Nanobody design against the RecA-dependent nuclease (recombination enhancement protein)

This site on the RecA-dependent nuclease poses a mixed chemical problem. Aromatic rings and prolines, which invite nonpolar packing, lie among charged side chains and backbone groups that need polar partners once water is displaced. The binder is a 123-residue nanobody, numbered sequentially rather than by an antibody scheme. All structures and outcomes here are computed: a model's judgement of the interface, not an assay, decides each result.

Target sequence: MRRPTHNEYGIQLDRNGYAPSIMPIDGFKCYKCQQWKPTERHEIFFGSGSKYNGRRDKSKQYGLWVPLCADCHRNAPDAVHNCAATRLWLEQDGQRHAMAYYHWTVADFRSRFYKNYLDITED

Starting binder: QVQLQESGGGLVQAGGSLRLSCAASGQTLSNYDVGWFRQAPGKEREFVALIRSRNGKTYYADSVQGRFTISRDNAETTVYLQMNSLKPEDTAVYYCAALRRDSGYEEGNLGYWGQGTQVTVSS

Computed backbone of the complex, before any changes:
């Protein structure tokens, strides 16, 4: 099956599967530490799963990514990849923005990302 | 794809001035936010200055505020960093980076980066 060129809302994806980010980002500013630094794209929702229907691919397709500097992404003890609390904070932030931007309920979010990261109920 | 080339580096005495240039091959930088970053040996690359494409607003690191000025030429093909009152601690390789505000990004680091130009400030 070929890589999709658009997401379900008709937004064009780049050659690596990314929609424009819906997060309040500034591409040269790290989303976590808020300092101007060289940054990398970080998919907010990632982990084990199907390559084509996994959290990472959907995070890209719905614009749920943020720029992070190397320290906040991978190197510091509190980096997203090194610290469960940091990862959860960003996942919760991402879910809130996704639900607001796309007008999703918790059920809508869970159907796409297979988990609810917020302490709110599904209706 | 954008290829950036820095120029204007060199050896200068403390208190002196240099002007760095950043140009893209065969195209303008008018739709790009452009930043200067620098890296001293053994240190991480740090932010120096940024000029926005949309409104031309500029930002500076505290360590260079009042001494450095980022600007675009009238044709918007080149971005400059005017460095005045140079100090030995300004010694570094200076990199320009460009990020298009309305398009996707390369996998890995965000934006396009030049290969750098050495600035050495002698005491």
């Amino acid at each position: 099956m070929r890589r999709p060129t658009h997401n379900e809302y008709g937004i064009q994806l780049d050659r690596n599967g990314y929609a424009p980010s819906i997060m309040p980002i500034d591409g040269f500013k790290c989303y976590k530490c808020q300092q101007w630094k060289p940054t990398e794209r970080h998919e907010i929702f990632f982990g084990s799963g199907s390559k084509y229907n996994g959290r990472r691919d959907k995070s890209k397709q719905y614009g749920l990514w943020v720029p992070l500097c190397a320290d906040c992404h991978r190197n510091a003890p509190d980096a997203v990849h090194n610290c469960a609390a940091t990862r959860l904070w960003l996942e919760q932030d991402g879910q809130r923005h996704a639900m607001a931007y796309y007008h999703w309920t918790v059920a809508d979010f869970r159907s796409r990302f297979y988990k609810n990261y917020l302490d709110i109920t599904e209706d | 794809q954008v290829q950036l080339q820095e120029s204007g580096g060199g050896l200068v005495q403390a208190g002196g001035s240099l002007r760095l240039s950043c140009a893209a091959s065969g195209q303008t930088l008018s739709n790009y936010d452009v930043g200067w970053f620098r890296q001293a040996p053994g240190k991480e690359r740090e932010f120096v200055a940024l000029i926005r494409s949309r409104n031309g607003k500029t930002y500076y690191a505290d360590s260079v505020q009042g001494r450095f000025t980022i600007s675009r030429d009238n044709a918007e093909t080149t971005v400059y960093l005017q460095m005045n009152s140079l100090k030995p601690e300004d010694t570094a390789v200076y990199y320009c980076a460009a990020l298009r505000r309305d398009s996707g990004y390369e996998e890995g680091n965000l934006g396009y980066w030049g290969q750098g130009t050495q600035v050495t400030v002698s005491s």

In the starting model, the binder's framework and CDR2 cover target F28, W36 and P38, while CDR3 reaches the target strands around R41 and W65. Each mutant is built from the reference, meaning the best design so far. Changed positions always belong to the binder.

1. The mutant with L to V at position 99, G to I at 104 and L to G at 110, all in CDR3, is predicted to bind neither more strongly nor more weakly than the reference. V99 keeps the leucine's packing on target G27 and F28, and I104 only grazes target P20. G110 gives up a backbone hydrogen bond with target T39 and packing on T39, E40, R41, W65 and P67. The pose shifts, which may offset that loss. The reference stays.

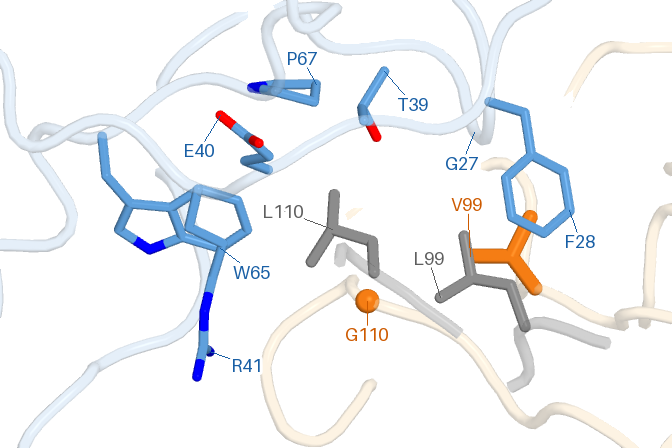
L to G at 110 and L to V at 99 near target G27, F28, T39 and R41, with old side chains gray, new ones orange and target residues blue. These views use one predicted model apiece and draw its polar contacts as dashes; some don't hold up in repeat predictions, and the text doesn't count them.

2. Predicted binding after D to Y at position 33, in CDR1, is worse than that of the reference. D33 sits near the like charge of target D26, so removing it looks attractive, but the model cannot place this mutant with confidence. The ring may be too bulky here. D33 is kept.

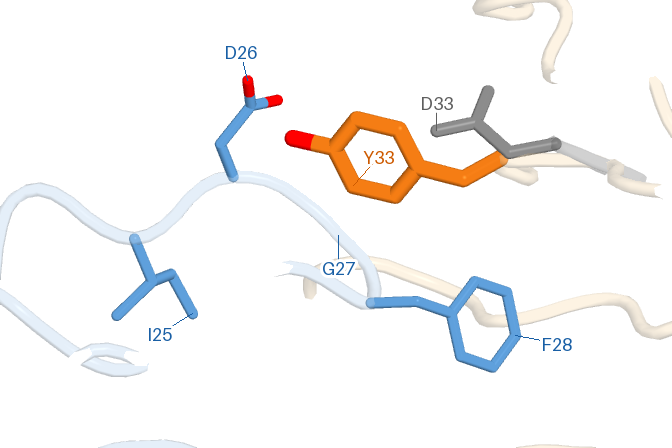
D to Y at 33, with target I25, D26, G27 and F28.

3. Against the reference, L to A at position 110 ranks about equally for predicted binding. Alanine retains only a faint contact with target T39. However, binder Y105 gains a hydrogen bond to T39 and packing on target E40, and binder G108 gains a backbone hydrogen bond to target R41. The loop seems able to compensate for a smaller side chain. The change is dropped.

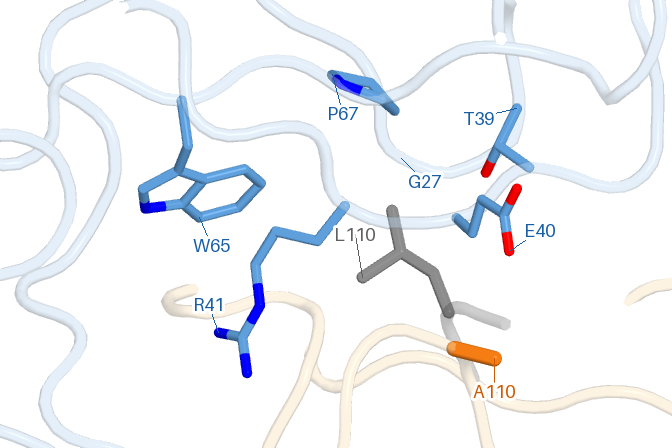
L to A at 110, with target T39, E40, R41, W65 and P67.

4. Carrying R to K at position 52, L to F at 99 and L to Y at 110, the mutant is probably a weaker binder than the reference, by prediction. In the reference, CDR2 residue R52 forms a salt bridge with target D26 and both leucines pack against the target. The mutant has no reliable pose. Two new rings could crowd CDR3, but no single change can be blamed, and none is kept.

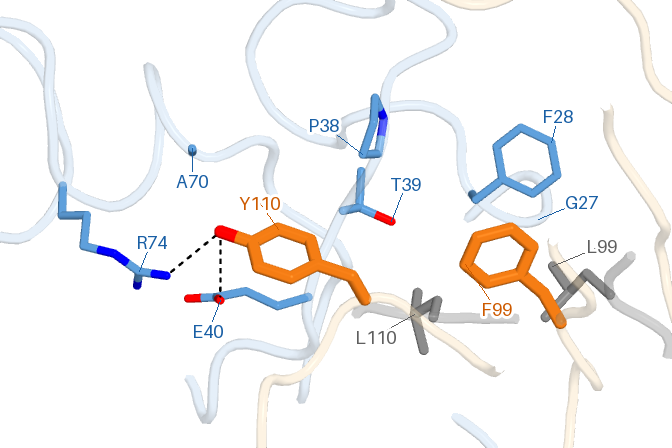
L to Y at 110 and L to F at 99, with target G27, F28, P38, T39 and E40.

5. The mutant with L to R at position 99 is predicted to be the stronger binder. Arginine still packs on target G27 and F28, and its polar tip adds a hydrogen bond to the G27 backbone, which a leucine side chain cannot make. That bond may contribute, although the loop also adjusts: binder Y105 trades its backbone bond to target R41 for packing on Q12 and P20, and binder N109 meets target E40. This mutant becomes the reference.

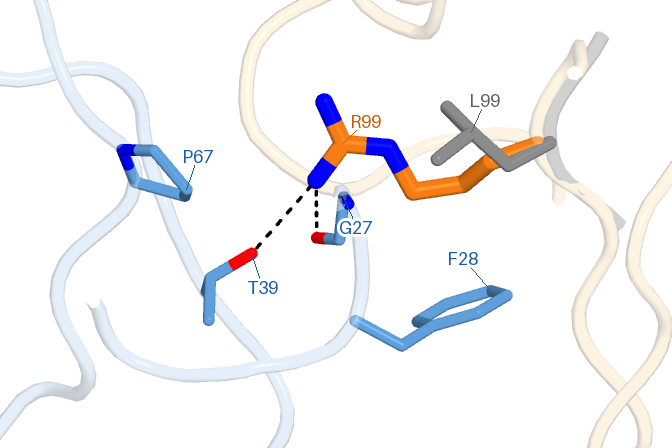
L to R at 99, with target G27, F28, T39 and P67.

6. Modelled binding after R to D at position 99, G to M at 108 and L to V at 110 is better than that of the reference. D99 loses the bond to target G27 but still packs on F28. M108 pairs backbone to backbone with target R41, which the glycine only brushed. V110 does the same with T39 and packs on G27, T39 and P67, whereas the leucine in the reference only packs on T39 and E40. Binder E106 also gains a backbone bond to target N16, and framework W113 reaches target F28. A loop better aligned with the target backbone plausibly explains the gain, though the credit cannot be divided. All three changes are carried forward.

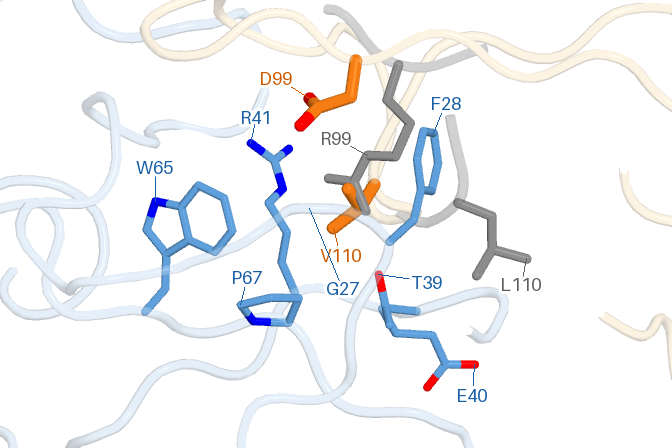
L to V at 110 and R to D at 99, with target G27, F28, T39, R41 and P67.

7. Against the new reference, L to I at position 50 ranks far lower for predicted binding. L50, in CDR2, packs on both target F28 and W36, and the isoleucine mutant cannot be positioned confidently. The two side chains are isomers, so shape is the likely issue: branching next to the backbone may spoil the fit against the rings. L50 stays.

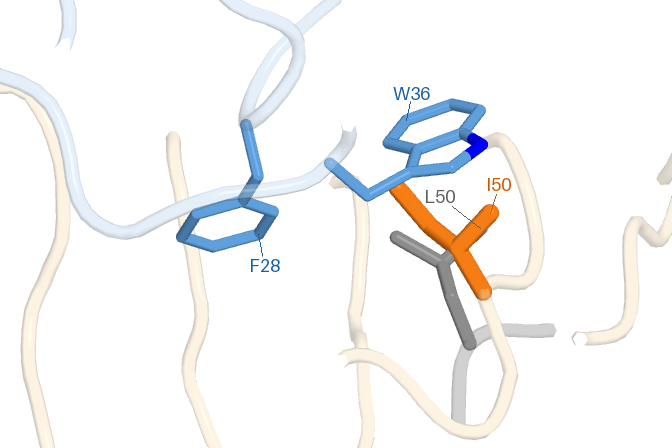
L to I at 50, with target F28 and W36.

8. With Y to I at position 59, in CDR2, the mutant is expected to be a much weaker binder than the reference. Isoleucine still touches target W36, as tyrosine does. Elsewhere, binder W113 loses target F28 and binder D99 gains a bond to the target G27 backbone. These contacts hardly explain so large a drop, but a flat ring may suit tryptophan better than a branched chain does. Y59 stays.

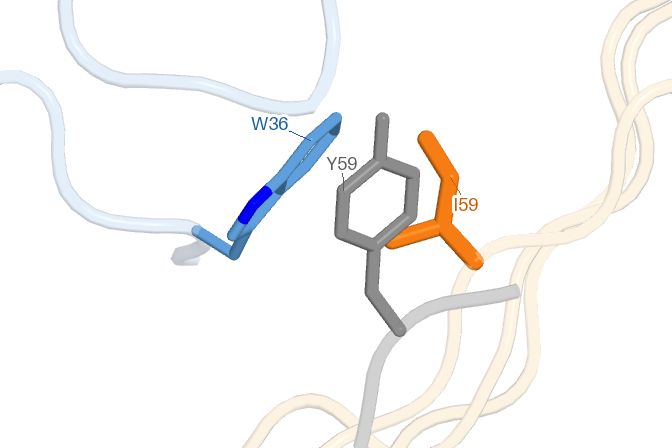
Y to I at 59, with target W36.

9. The mutant with R to K at position 52, M to G at 108 and V to F at 110 is predicted to be by far the weaker binder. The salt bridge to target D26 disappears, as do the backbone pairings with target R41 and T39. F110 packs on target G27, R41 and W65, but its bulk may hold the loop away from the target backbone. The changes are not separated here, and all are dropped.

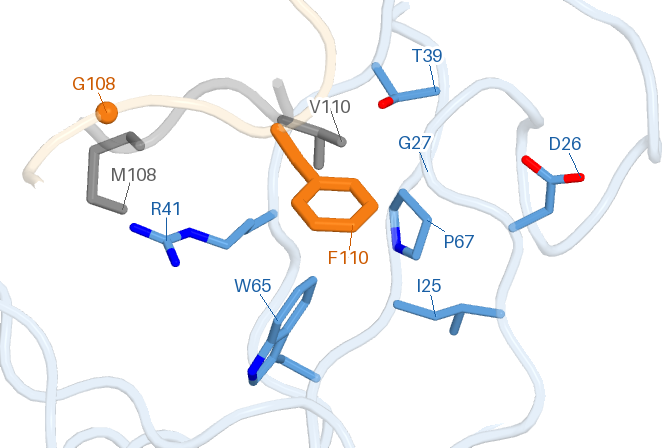
V to F at 110 and M to G at 108, with target G27, T39, R41 and W65.

10. Predicted binding after R to K at position 52 alone is better than that of the reference. Lysine keeps the salt bridge to target D26, so the contacts do not explain the gain. The result suggests that mutants 4 and 9 suffer from their CDR3 changes, or from the combinations, rather than from lysine itself. K52 joins the reference.

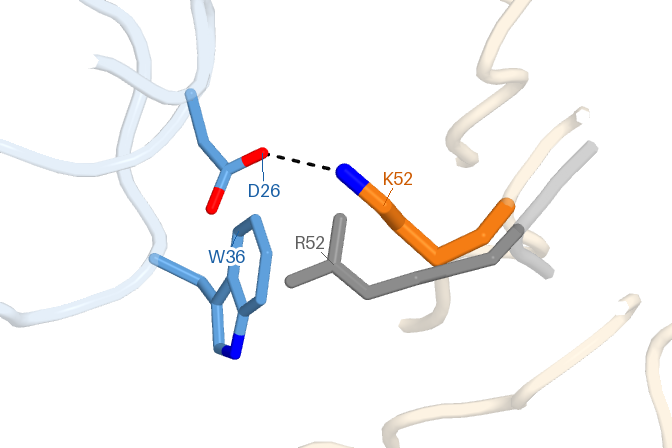
R to K at 52, with target D26 and W36.

11. Against the reference, E to Q at position 107 ranks about level for predicted binding. This CDR3 glutamate only skims target N16 and R41. Glutamine removes the charge and gains a backbone hydrogen bond to R41, with no clear net benefit. The change is not kept.

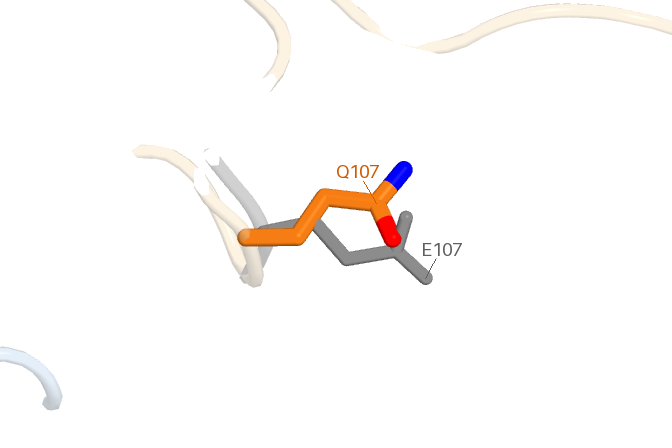
E to Q at 107, with no target residue close enough to draw.

12. Carrying R to D at position 54, T to K at 58 and E to Q at 107, the mutant is predicted to bind much like the reference. The two CDR2 positions make no lasting target contact before or after, which probably explains why their charges can vary. Q107 again bonds through its backbone to target R41. The reference stays.

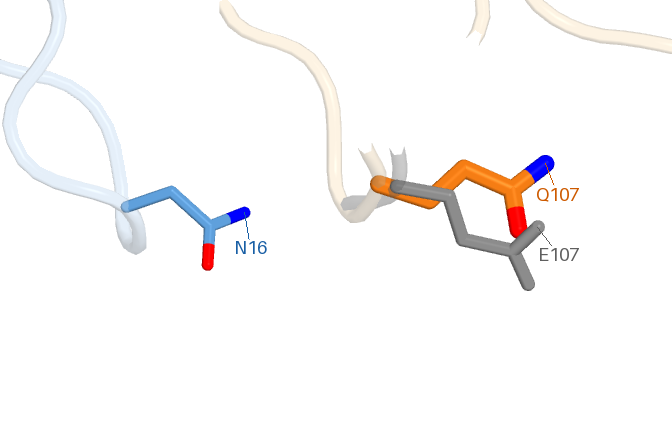
E to Q at 107, with target N16.

13. The mutant with Y to F at position 59, R to Q at 101 and G to R at 104 is modelled as neither stronger nor weaker. F59 still packs on target W36, suggesting that the ring matters more than the hydroxyl. In CDR3, Q101 loses the arginine's hydrogen bonds to the backbone of target S21 and M23, while R104 gains a bond to target Q12 and packs on D14. Loss and gain may cancel. Nothing is carried forward.

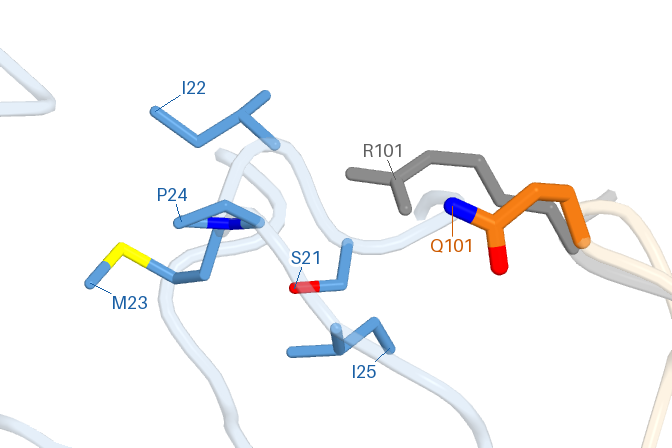
R to Q at 101, with target S21, I22, M23, P24 and I25.

14. Predicted binding after Y to N at position 59, A to I at 97 and A to E at 98 is far worse than that of the reference, and no trustworthy pose emerges. The changes remove the ring that meets target W36 and enlarge two CDR3 alanines beside target F28: A97 packs on it and A98 just grazes it. Lost packing, crowding or a buried charge could each be responsible. All three are dropped.

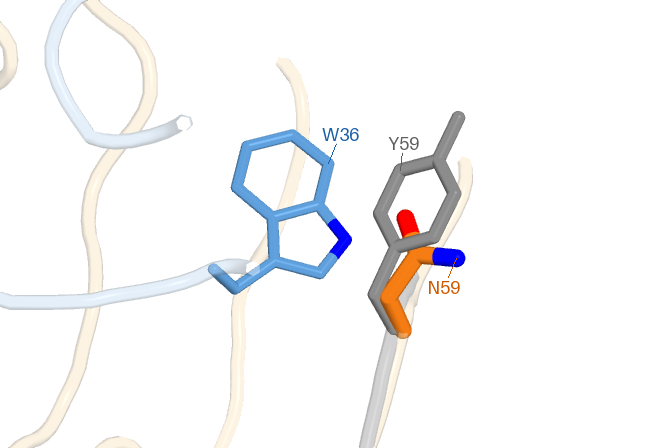
Y to N at 59, with target W36, shown with the mutant laid onto the earlier design's pose.

15. Against the reference, D to L at position 99, M to G at 108 and V to F at 110 together rank lower for predicted binding. L99 packs on target G27 as well as F28, and F110 packs on target R41 and P67. However, the backbone pairings with target T39 and R41 are lost, as in mutant 9, and binder W113 leaves target F28. Nonpolar contact apparently does not replace those bonds. The reference stays.

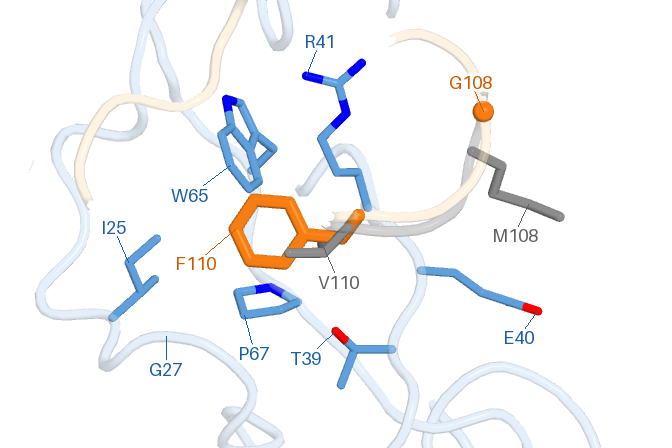
V to F at 110 and M to G at 108, with target T39, E40, R41 and P67.

The best design is mutant 10, which differs from the start by K52, D99, M108 and V110. It is predicted to bind far better than the start, with a confidently modelled interface.

Final binder: QVQLQESGGGLVQAGGSLRLSCAASGQTLSNYDVGWFRQAPGKEREFVALIKSRNGKTYYADSVQGRFTISRDNAETTVYLQMNSLKPEDTAVYYCAADRRDSGYEEMNVGYWGQGTQVTVSS

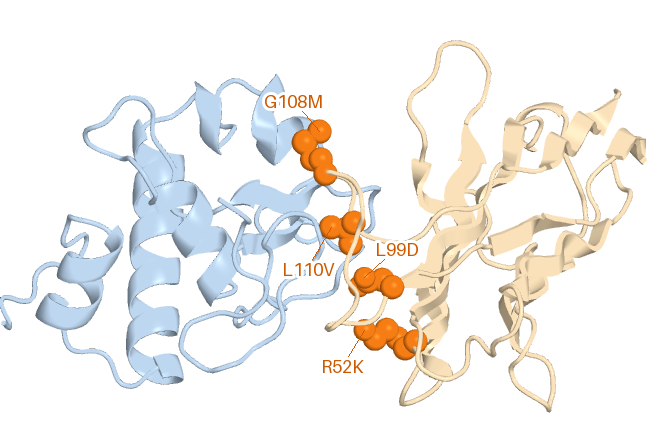
The whole final complex, with the target pale blue, the binder pale orange and side chains that differ from the start as orange spheres.

The predictions favor a closely fitted nonpolar surface over target F28, W36 and P38, supplied by binder F37, F47, L50, Y59, A97 and W113. They favor leucine over isoleucine at 50, an aromatic ring at 59, and a positive charge at 52 facing target D26, with lysine ahead of arginine in the final background. In CDR3 they favor backbone pairing with target R41 and T39, seen with M108 and a compact V110. Position 99 accepts either charge while packing on target F28, and 54, 58 and 107 appear tolerant. Changes to avoid are tyrosine at 33, isoleucine at 50 and loss of the ring at 59. Aromatic residues at 110 and larger side chains at 97 and 98 also look unfavorable, although they appear only alongside other changes.